The target was a carboxypeptidase regulatory-like domain-containing protein from Flavobacteriales.

Target sequence: MPMRFSCFLGLLLLALTSCYKSKPTSLRVEVKTISGSAVSGASVKVKGVPPDNTGNNLLLIDYEEATNGDGIAFFNLDGVYQPGQSGVAIVEVKALKTGLAAEEIVELKEEIDNRVELVLQ

The starting binder was a helical minibinder of 82 residues: PSLQERYARLLKEVLTRNGKPPREQVEEMRRRGKVSPEQAERYKQLLDRAVGMSDMELFEAYQTNPELREAVDALREFHRQQ

Predicted structure:
């Protein structure tokens, strides 16, 4: 008798392992005026040091993006965390436009879409 | 001051709100039913250690220790409700 049941079980096990992917980590920075209007074209910088869960593999967080027409700067942070790494990263988020600025210290959580609002002043 | 120092000082302000040591604050949380007696004992131990840490130690512990982070966040939530 062929071992077709064994091959099918092996394929099922592979499928289960391939379903265990980490969720993406992202940050959306919304930049507004004090009157509540969205600010496009603002420079947004994100800087920090992620948790060192491995003891010697510090990957610096140092990104810059401009806000879009909705006043949002998007950051894909998948590349800054190792899969399965646990912890939070503390970052400084700064926005600049036309001599106005905002800044905030933000706690980034892994595997979620992190959101922060900055009001230029 | 560095980002690490600034954030650690914010955490220390939470830990000593109104000049009260963390164990006194956690006991009030327990009396108001915000945490169980078992949570309160665990939080007191964690937060008493945290308040004695250097700024860099506290920053690193908050980033990497989920039990400490849970205790700090519970205290923050308690303050927000006051």
């Amino acid at each position: 008798m062929p071992m077709r049941f064994s091959c099918f079980l092996g394929l099922l096990l592979l499928a289960l392992t391939s379903c265990y992917k980490s969720k993406p980590t992202s940050l959306r920075v919304e930049v507004k005026t004090i009157s509540g209007s969205a600010v496009s074209g603002a420079s947004v910088k994100v800087k920090g040091v992620p948790p060192d869960n491995t003891g010697n593999n510090l990957l610096l967080i140092d990104y810059e993006e401009a806000t879009n027409g909705d006043g949002i700067a998007f950051f894909n942070l998948d590349g800054v965390y190792q899969p399965g790494q646990s912890g939070v990263a503390i970052v400084e988020v700064k926005a600049l436009k036309t001599g106005l600025a905002a800044e905030e210290i933000v706690e980034l959580k892994e595997e979620i879409d992190n959101r922060v609002e900055l009001v230029l002043q | 001051p560095s980002l690490q120092e600034r954030y650690a000082r914010l955490l220390k302000e939470v830990l000593t709100r109104n000049g009260k040591p963390p164990r006194e604050q956690v006991e009030e949380m327990r009396r108001r039913g915000k945490v169980s007696p078992e949570q309160a004992e665990r939080y007191k131990q964690l937060l008493d250690r945290a308040v004695g840490m250097s700024d860099m130690e506290l920053f690193e512990a908050y980033q990497t220790n989920p039990e400490l982070r849970e205790a700090v966040d519970a205290l923050r939530e308690f303050h927000r409700q006051q």

The site spanned strands and loops of the target, combining nonpolar residues (Val49, Pro51, Val88, Ile90, Val91 and Ile105) with acidic ones (Glu92, Glu104 and Glu107). All structures were computed, and each change in binding reflects a model's assessment of the predicted interface rather than a measurement. Each variant was made from, and compared with, the best design so far, termed the reference.

## Variant 1: F59L

F59L yielded a binder predicted to grip the target far less firmly than the reference. Phe59, in binder helix 4, had rested against target Ile90, and with leucine the binder could not be placed reliably. The smaller side chain may have covered Ile90 too poorly in this background.

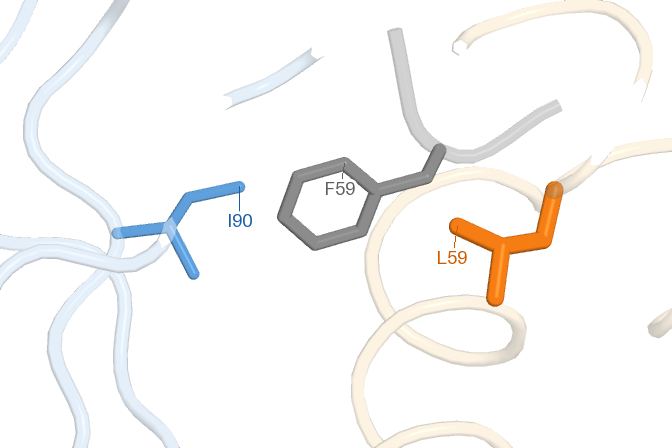
F59L beside target Ile90, with the old side chain in gray, the new one in orange and the target in blue. These views use one predicted model apiece and draw its polar contacts as dashes; only those that persist from model to model count as bonds in the text.

## Variant 2: L3R/K20I/Q63N

According to the prediction, L3R/K20I/Q63N bound far worse than the reference. Binder Leu3, in helix 1, had contacted target Ile90, Val91 and Ile105. Binder Gln63, in helix 4, had met target Pro51, Val88 and Ile90, whereas Lys20, in a binder loop, had no stable partner. No dependable pose emerged. Placing arginine against nonpolar residues was one possible cause, though the substitutions were not separated.

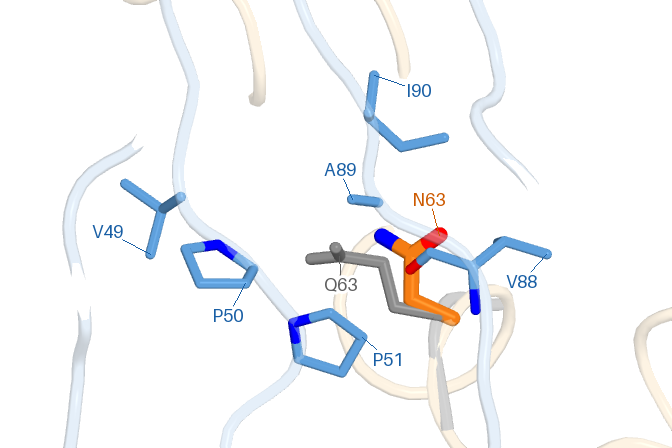
Q63N overlaid on the reference pose, near target Pro51, Val88 and Ile90.

## Variant 3: Y62L

With Y62L in place, the binder was predicted to fall far short of the reference. Tyr62, in binder helix 4, had lain against target Val88, Ile90 and Glu107 and hydrogen-bonded to Glu107. Leucine lacks both ring and hydroxyl, which may explain why its binding mode was unresolved.

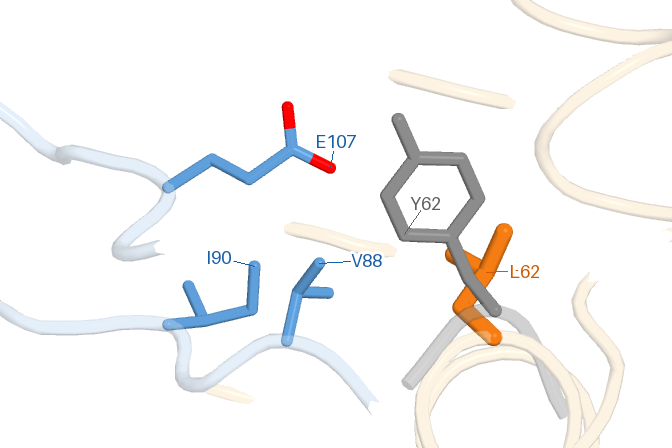
Y62L overlaid on the reference pose, near target Val88, Ile90 and Glu107.

## Variant 4: Q63M

Introduced into this binder, Q63M was a large setback for predicted binding. Besides its packing, binder Gln63 had formed a main-chain hydrogen bond with target Val88. Methionine could in principle keep that bond, yet the complex became uncertain, for reasons the contacts did not reveal.

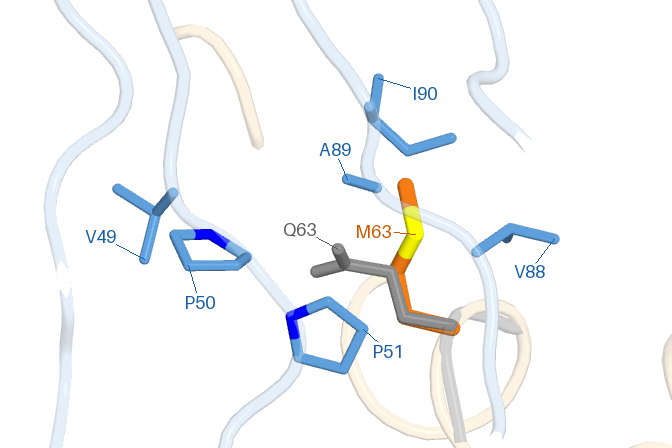
Q63M overlaid on the reference pose, near target Val49, Pro51, Val88 and Ile90.

## Variant 5: L3I/Y62I/Q63A

For L3I/Y62I/Q63A, the computed verdict was much weaker binding, with no reliable pose. The binder changed its branching at position 3, lost the hydroxyl that bonded to target Glu107, and gave up most of the side chain facing target Pro51. Any of these could have contributed.

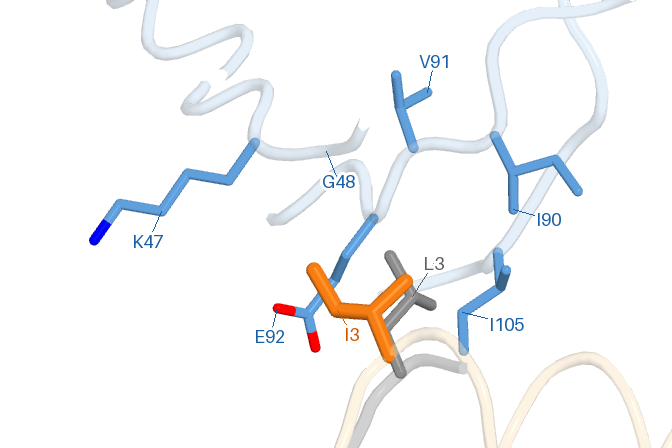
L3I beside target Ile90, Val91, Glu92 and Ile105.

## Variant 6: F59S/Y62L/R69M

F59S/Y62L/R69M produced a binder expected to hold the target far less firmly than the reference. Its placement was uncertain. The replaced residues, including Arg69 in binder helix 5, had together covered target Val88 and Ile90. Y62L had already been damaging alone, so the cost of the others was unknown.

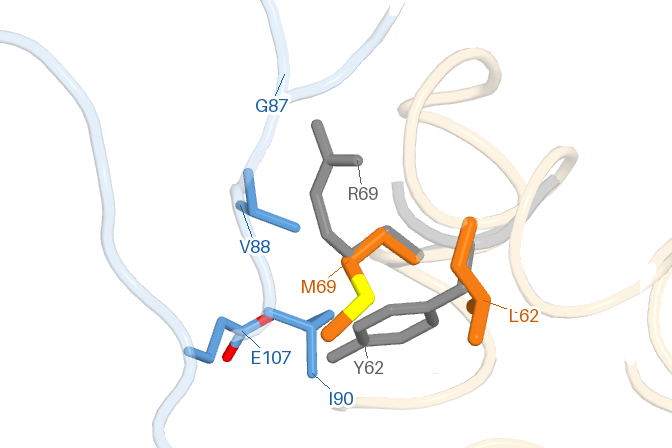
Y62L/R69M overlaid on the reference pose, near target Val88, Ile90 and Glu107.

## Variant 7: L3H

In the prediction, L3H bound much worse than the reference and had no well-defined pose. Histidine's flat, polar ring probably fitted poorly where binder Leu3 had nestled among target Ile90, Val91 and Ile105.

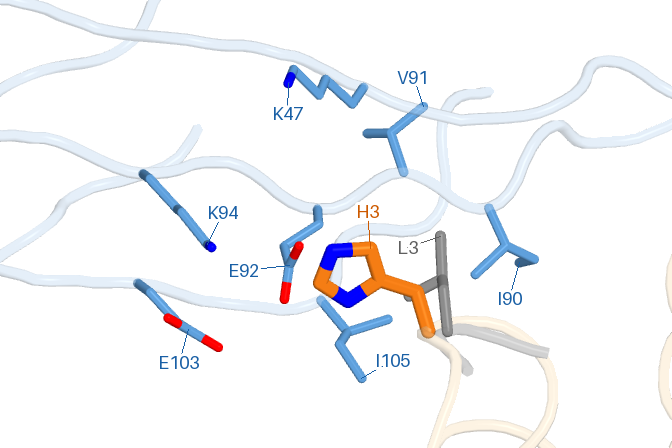
L3H overlaid on the reference pose, near target Ile90, Val91 and Ile105.

## Variant 8: R69K

Carrying R69K, the binder underperformed the reference by a wide computed margin. Binder Arg69 had leaned on target Val88, and lysine gave no dependable complex despite keeping the charge. Arginine's reach or its flat guanidinium group may therefore have mattered.

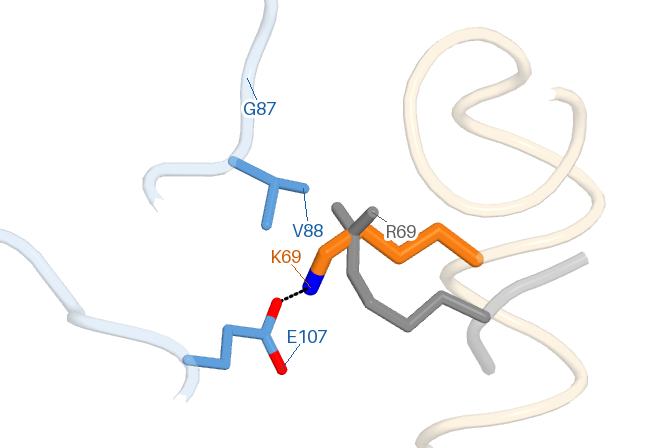
R69K beside target Gly87, Val88 and Glu107.

## Variant 9: Y7L/L10Q/R69K

Introducing Y7L/L10Q/R69K was a major setback for modelled binding. In binder helix 1, Tyr7 had covered target Ile90 and Ile105, while Leu10 had only grazed Ile105. The new pose was unresolved, but R69K alone could account for that, leaving the other substitutions unjudged.

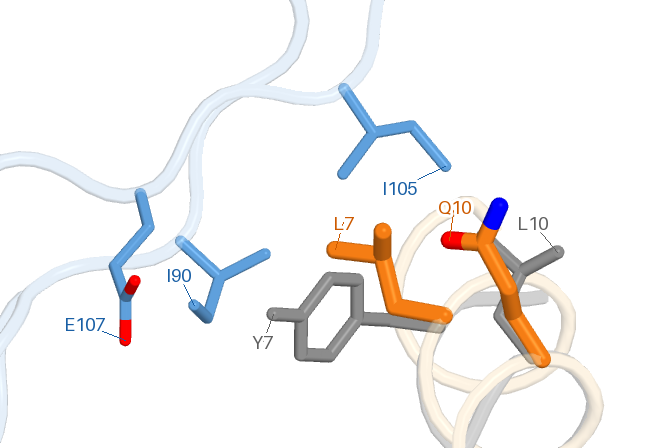
Y7L/L10Q overlaid on the reference pose, near target Ile90, Ile105 and Glu107.

## Variant 10: L10F

For L10F, the prediction was better binding. Binder residue 10 merely exchanged a glancing contact with target Ile105 for one with Glu107. Elsewhere, binder Leu3 gained packing with target Gly48 and Phe59 with Val49, while binder Tyr62 lost packing with target Glu107 and Gln63 with Pro51. The benefit may thus have come from a resettling of the interface. This variant became the reference.

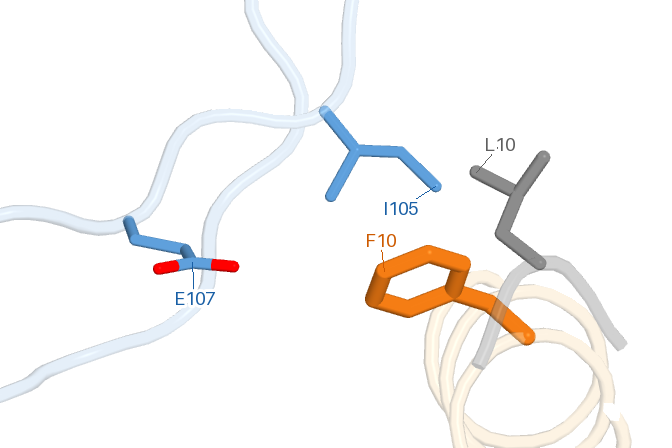
L10F beside target Ile105 and Glu107.

## Variant 11: L3D/Y7F/R76K

L3D/Y7F/R76K gave a binder with a far weaker predicted grip than the new reference, and no trustworthy pose. Binder Tyr7 had hydrogen-bonded to target Glu107, and Arg76, in binder helix 5, had formed a salt bridge with it. Putting aspartate into the largely nonpolar surroundings of binder Leu3 was a plausible liability, although not tested alone.

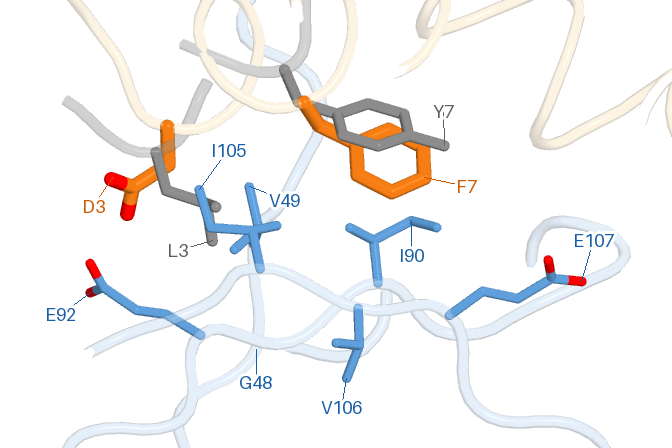
L3D/Y7F beside target Val49, Ile90, Glu92, Ile105 and Glu107.

## Variant 12: L3S

As modelled, L3S bound far worse than the reference. Binder Leu3 had contacted target Gly48, Val49, Ile90, Val91, Glu92 and Ile105. Small, polar serine presumably left that space unfilled, and the binder's position became uncertain.

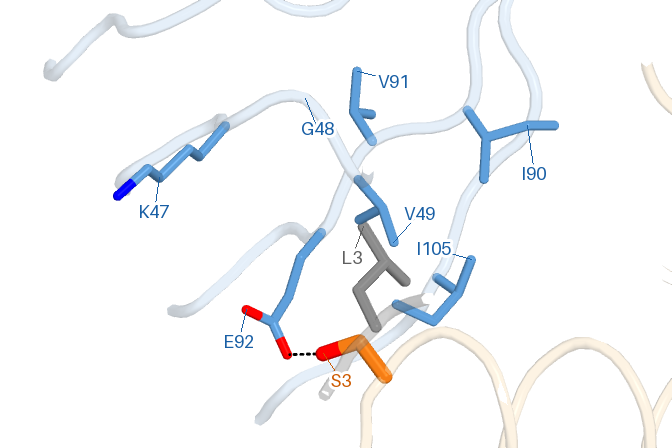
L3S beside target Val49, Ile90, Val91 and Ile105.

## Variant 13: Y7F

With Y7F in place, the binder outperformed the reference in predicted binding. Binder Phe7 still packed against target Ile90, Ile105 and Glu107 but could not hydrogen-bond to Glu107, with which binder Tyr62 gained both a hydrogen bond and packing. Binder Gln4 also reached target Val49, while binder Leu3 left target Gly48 and binder Gln63 lost a bond to the target backbone at Ile90. The ring evidently served better without its hydroxyl. Y7F was carried forward alongside L10F.

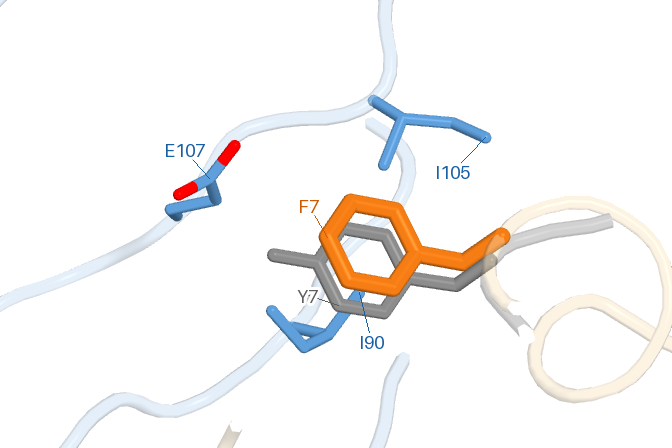
Y7F beside target Ile90, Ile105 and Glu107.

## Variant 14: F10R/F59V/Q63M

Introduced together, F10R/F59V/Q63M improved predicted binding. Binder Phe10 had by now no persistent contact, whereas Arg10 formed a salt bridge with target Glu104 and lay against Ile105. Binder Met63 gave up glutamine's side-chain hydrogen bonds to the target backbone, kept the main-chain bond to Val88, and extended its packing to Val49 and Pro50. Binder Val59 lost phenylalanine's contacts with target Val49 and Ile90.

Q63M and a smaller residue at position 59 had each been harmful alone in the starting binder, so their effects appeared to depend on context. No single substitution could be credited, and all three entered the reference.

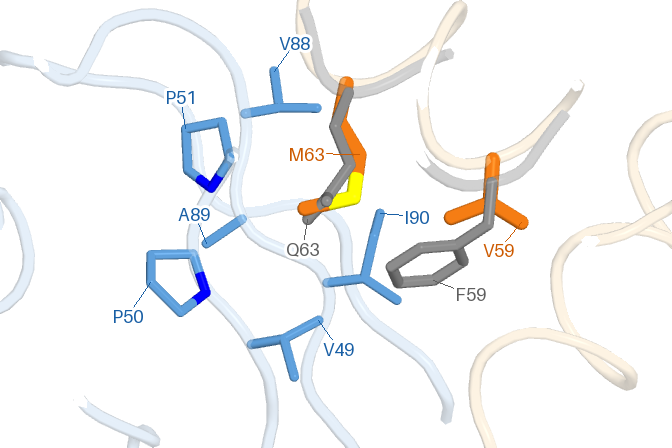
F59V/Q63M beside target Val49, Pro50, Pro51, Val88 and Ile90.

## Variant 15: F7Y

For F7Y, the computed verdict was far worse binding. Binder Tyr7 regained its hydrogen bond to target Glu107, and binder Leu3 gained target Gly48 and Val49, but binder Met63 lost its packing with target Pro50, Pro51 and Val88. Accommodating the hydroxyl may have shifted the binder at the expense of more useful contacts, consistent with the earlier preference for phenylalanine.

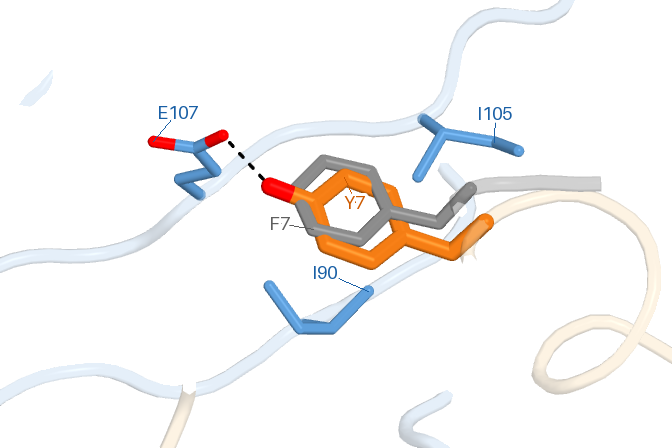
F7Y beside target Ile90, Ile105 and Glu107.

## Variant 16: L3Y/R6K/R10L

L3Y/R6K/R10L yielded a binder predicted to grip far less firmly than the reference. In binder helix 1, Arg6 and Arg10 had formed salt bridges with target Glu92 and Glu104, respectively. Lysine has less reach, leucine has no charge, and tyrosine may have crowded the space at position 3. No reliable pose was obtained, and these effects could not be separated.

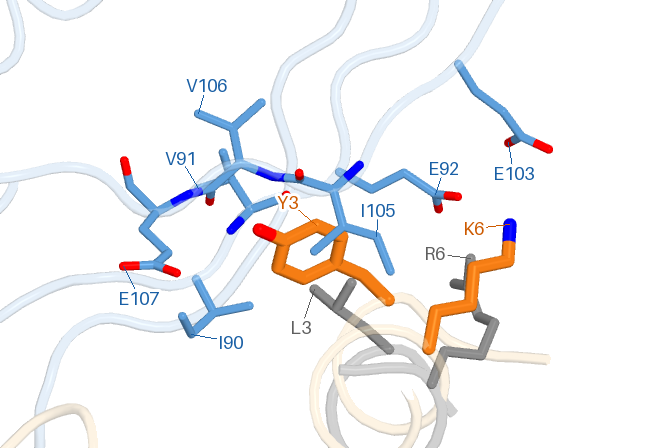
L3Y/R6K overlaid on the reference pose, near target Ile90, Glu92, Glu103 and Ile105.

## Final design and the target's preferences

The best design was variant 14, which differed from the start by Y7F/L10R/F59V/Q63M and was predicted to bind far better, through a confidently modelled interface.

Final sequence: PSLQERFARRLKEVLTRNGKPPREQVEEMRRRGKVSPEQAERYKQLLDRAVGMSDMELVEAYMTNPELREAVDALREFHRQQ

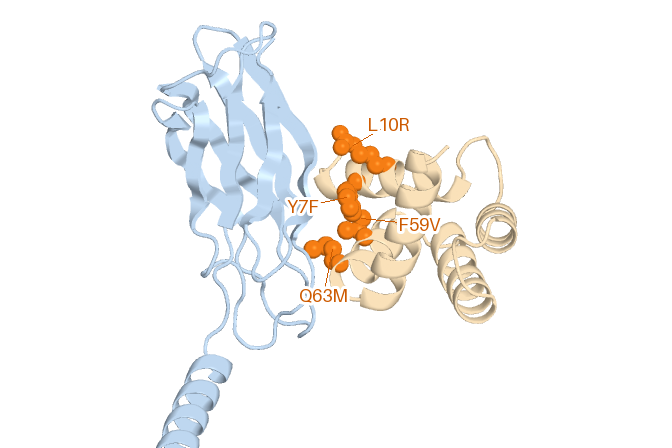
The final complex, with the target in pale blue, the binder in pale orange and side chains that differ from the start as orange spheres.

The predictions favored nonpolar cover over target Val88, Ile90 and Ile105. In the binder, this meant leucine at position 3, phenylalanine at 7, and tyrosine at 62, whose hydroxyl could also bond to target Glu107. Arginine was preferred to lysine at binder position 69, against target Val88. Methionine at binder position 63 spanned target Val49 to Pro51, but was favored only in the company of Phe7, Arg10 and Val59. Around this core, binder Arg6, Arg10 and Arg76 paired with target Glu92, Glu104 and Glu107, although none of these salt bridges was tested in isolation.

The predictions argued against polar residues at binder position 3, a hydroxyl on the ring at 7, loss of the tyrosine at 62, and the lone substitutions F59L and Q63M in the starting binder.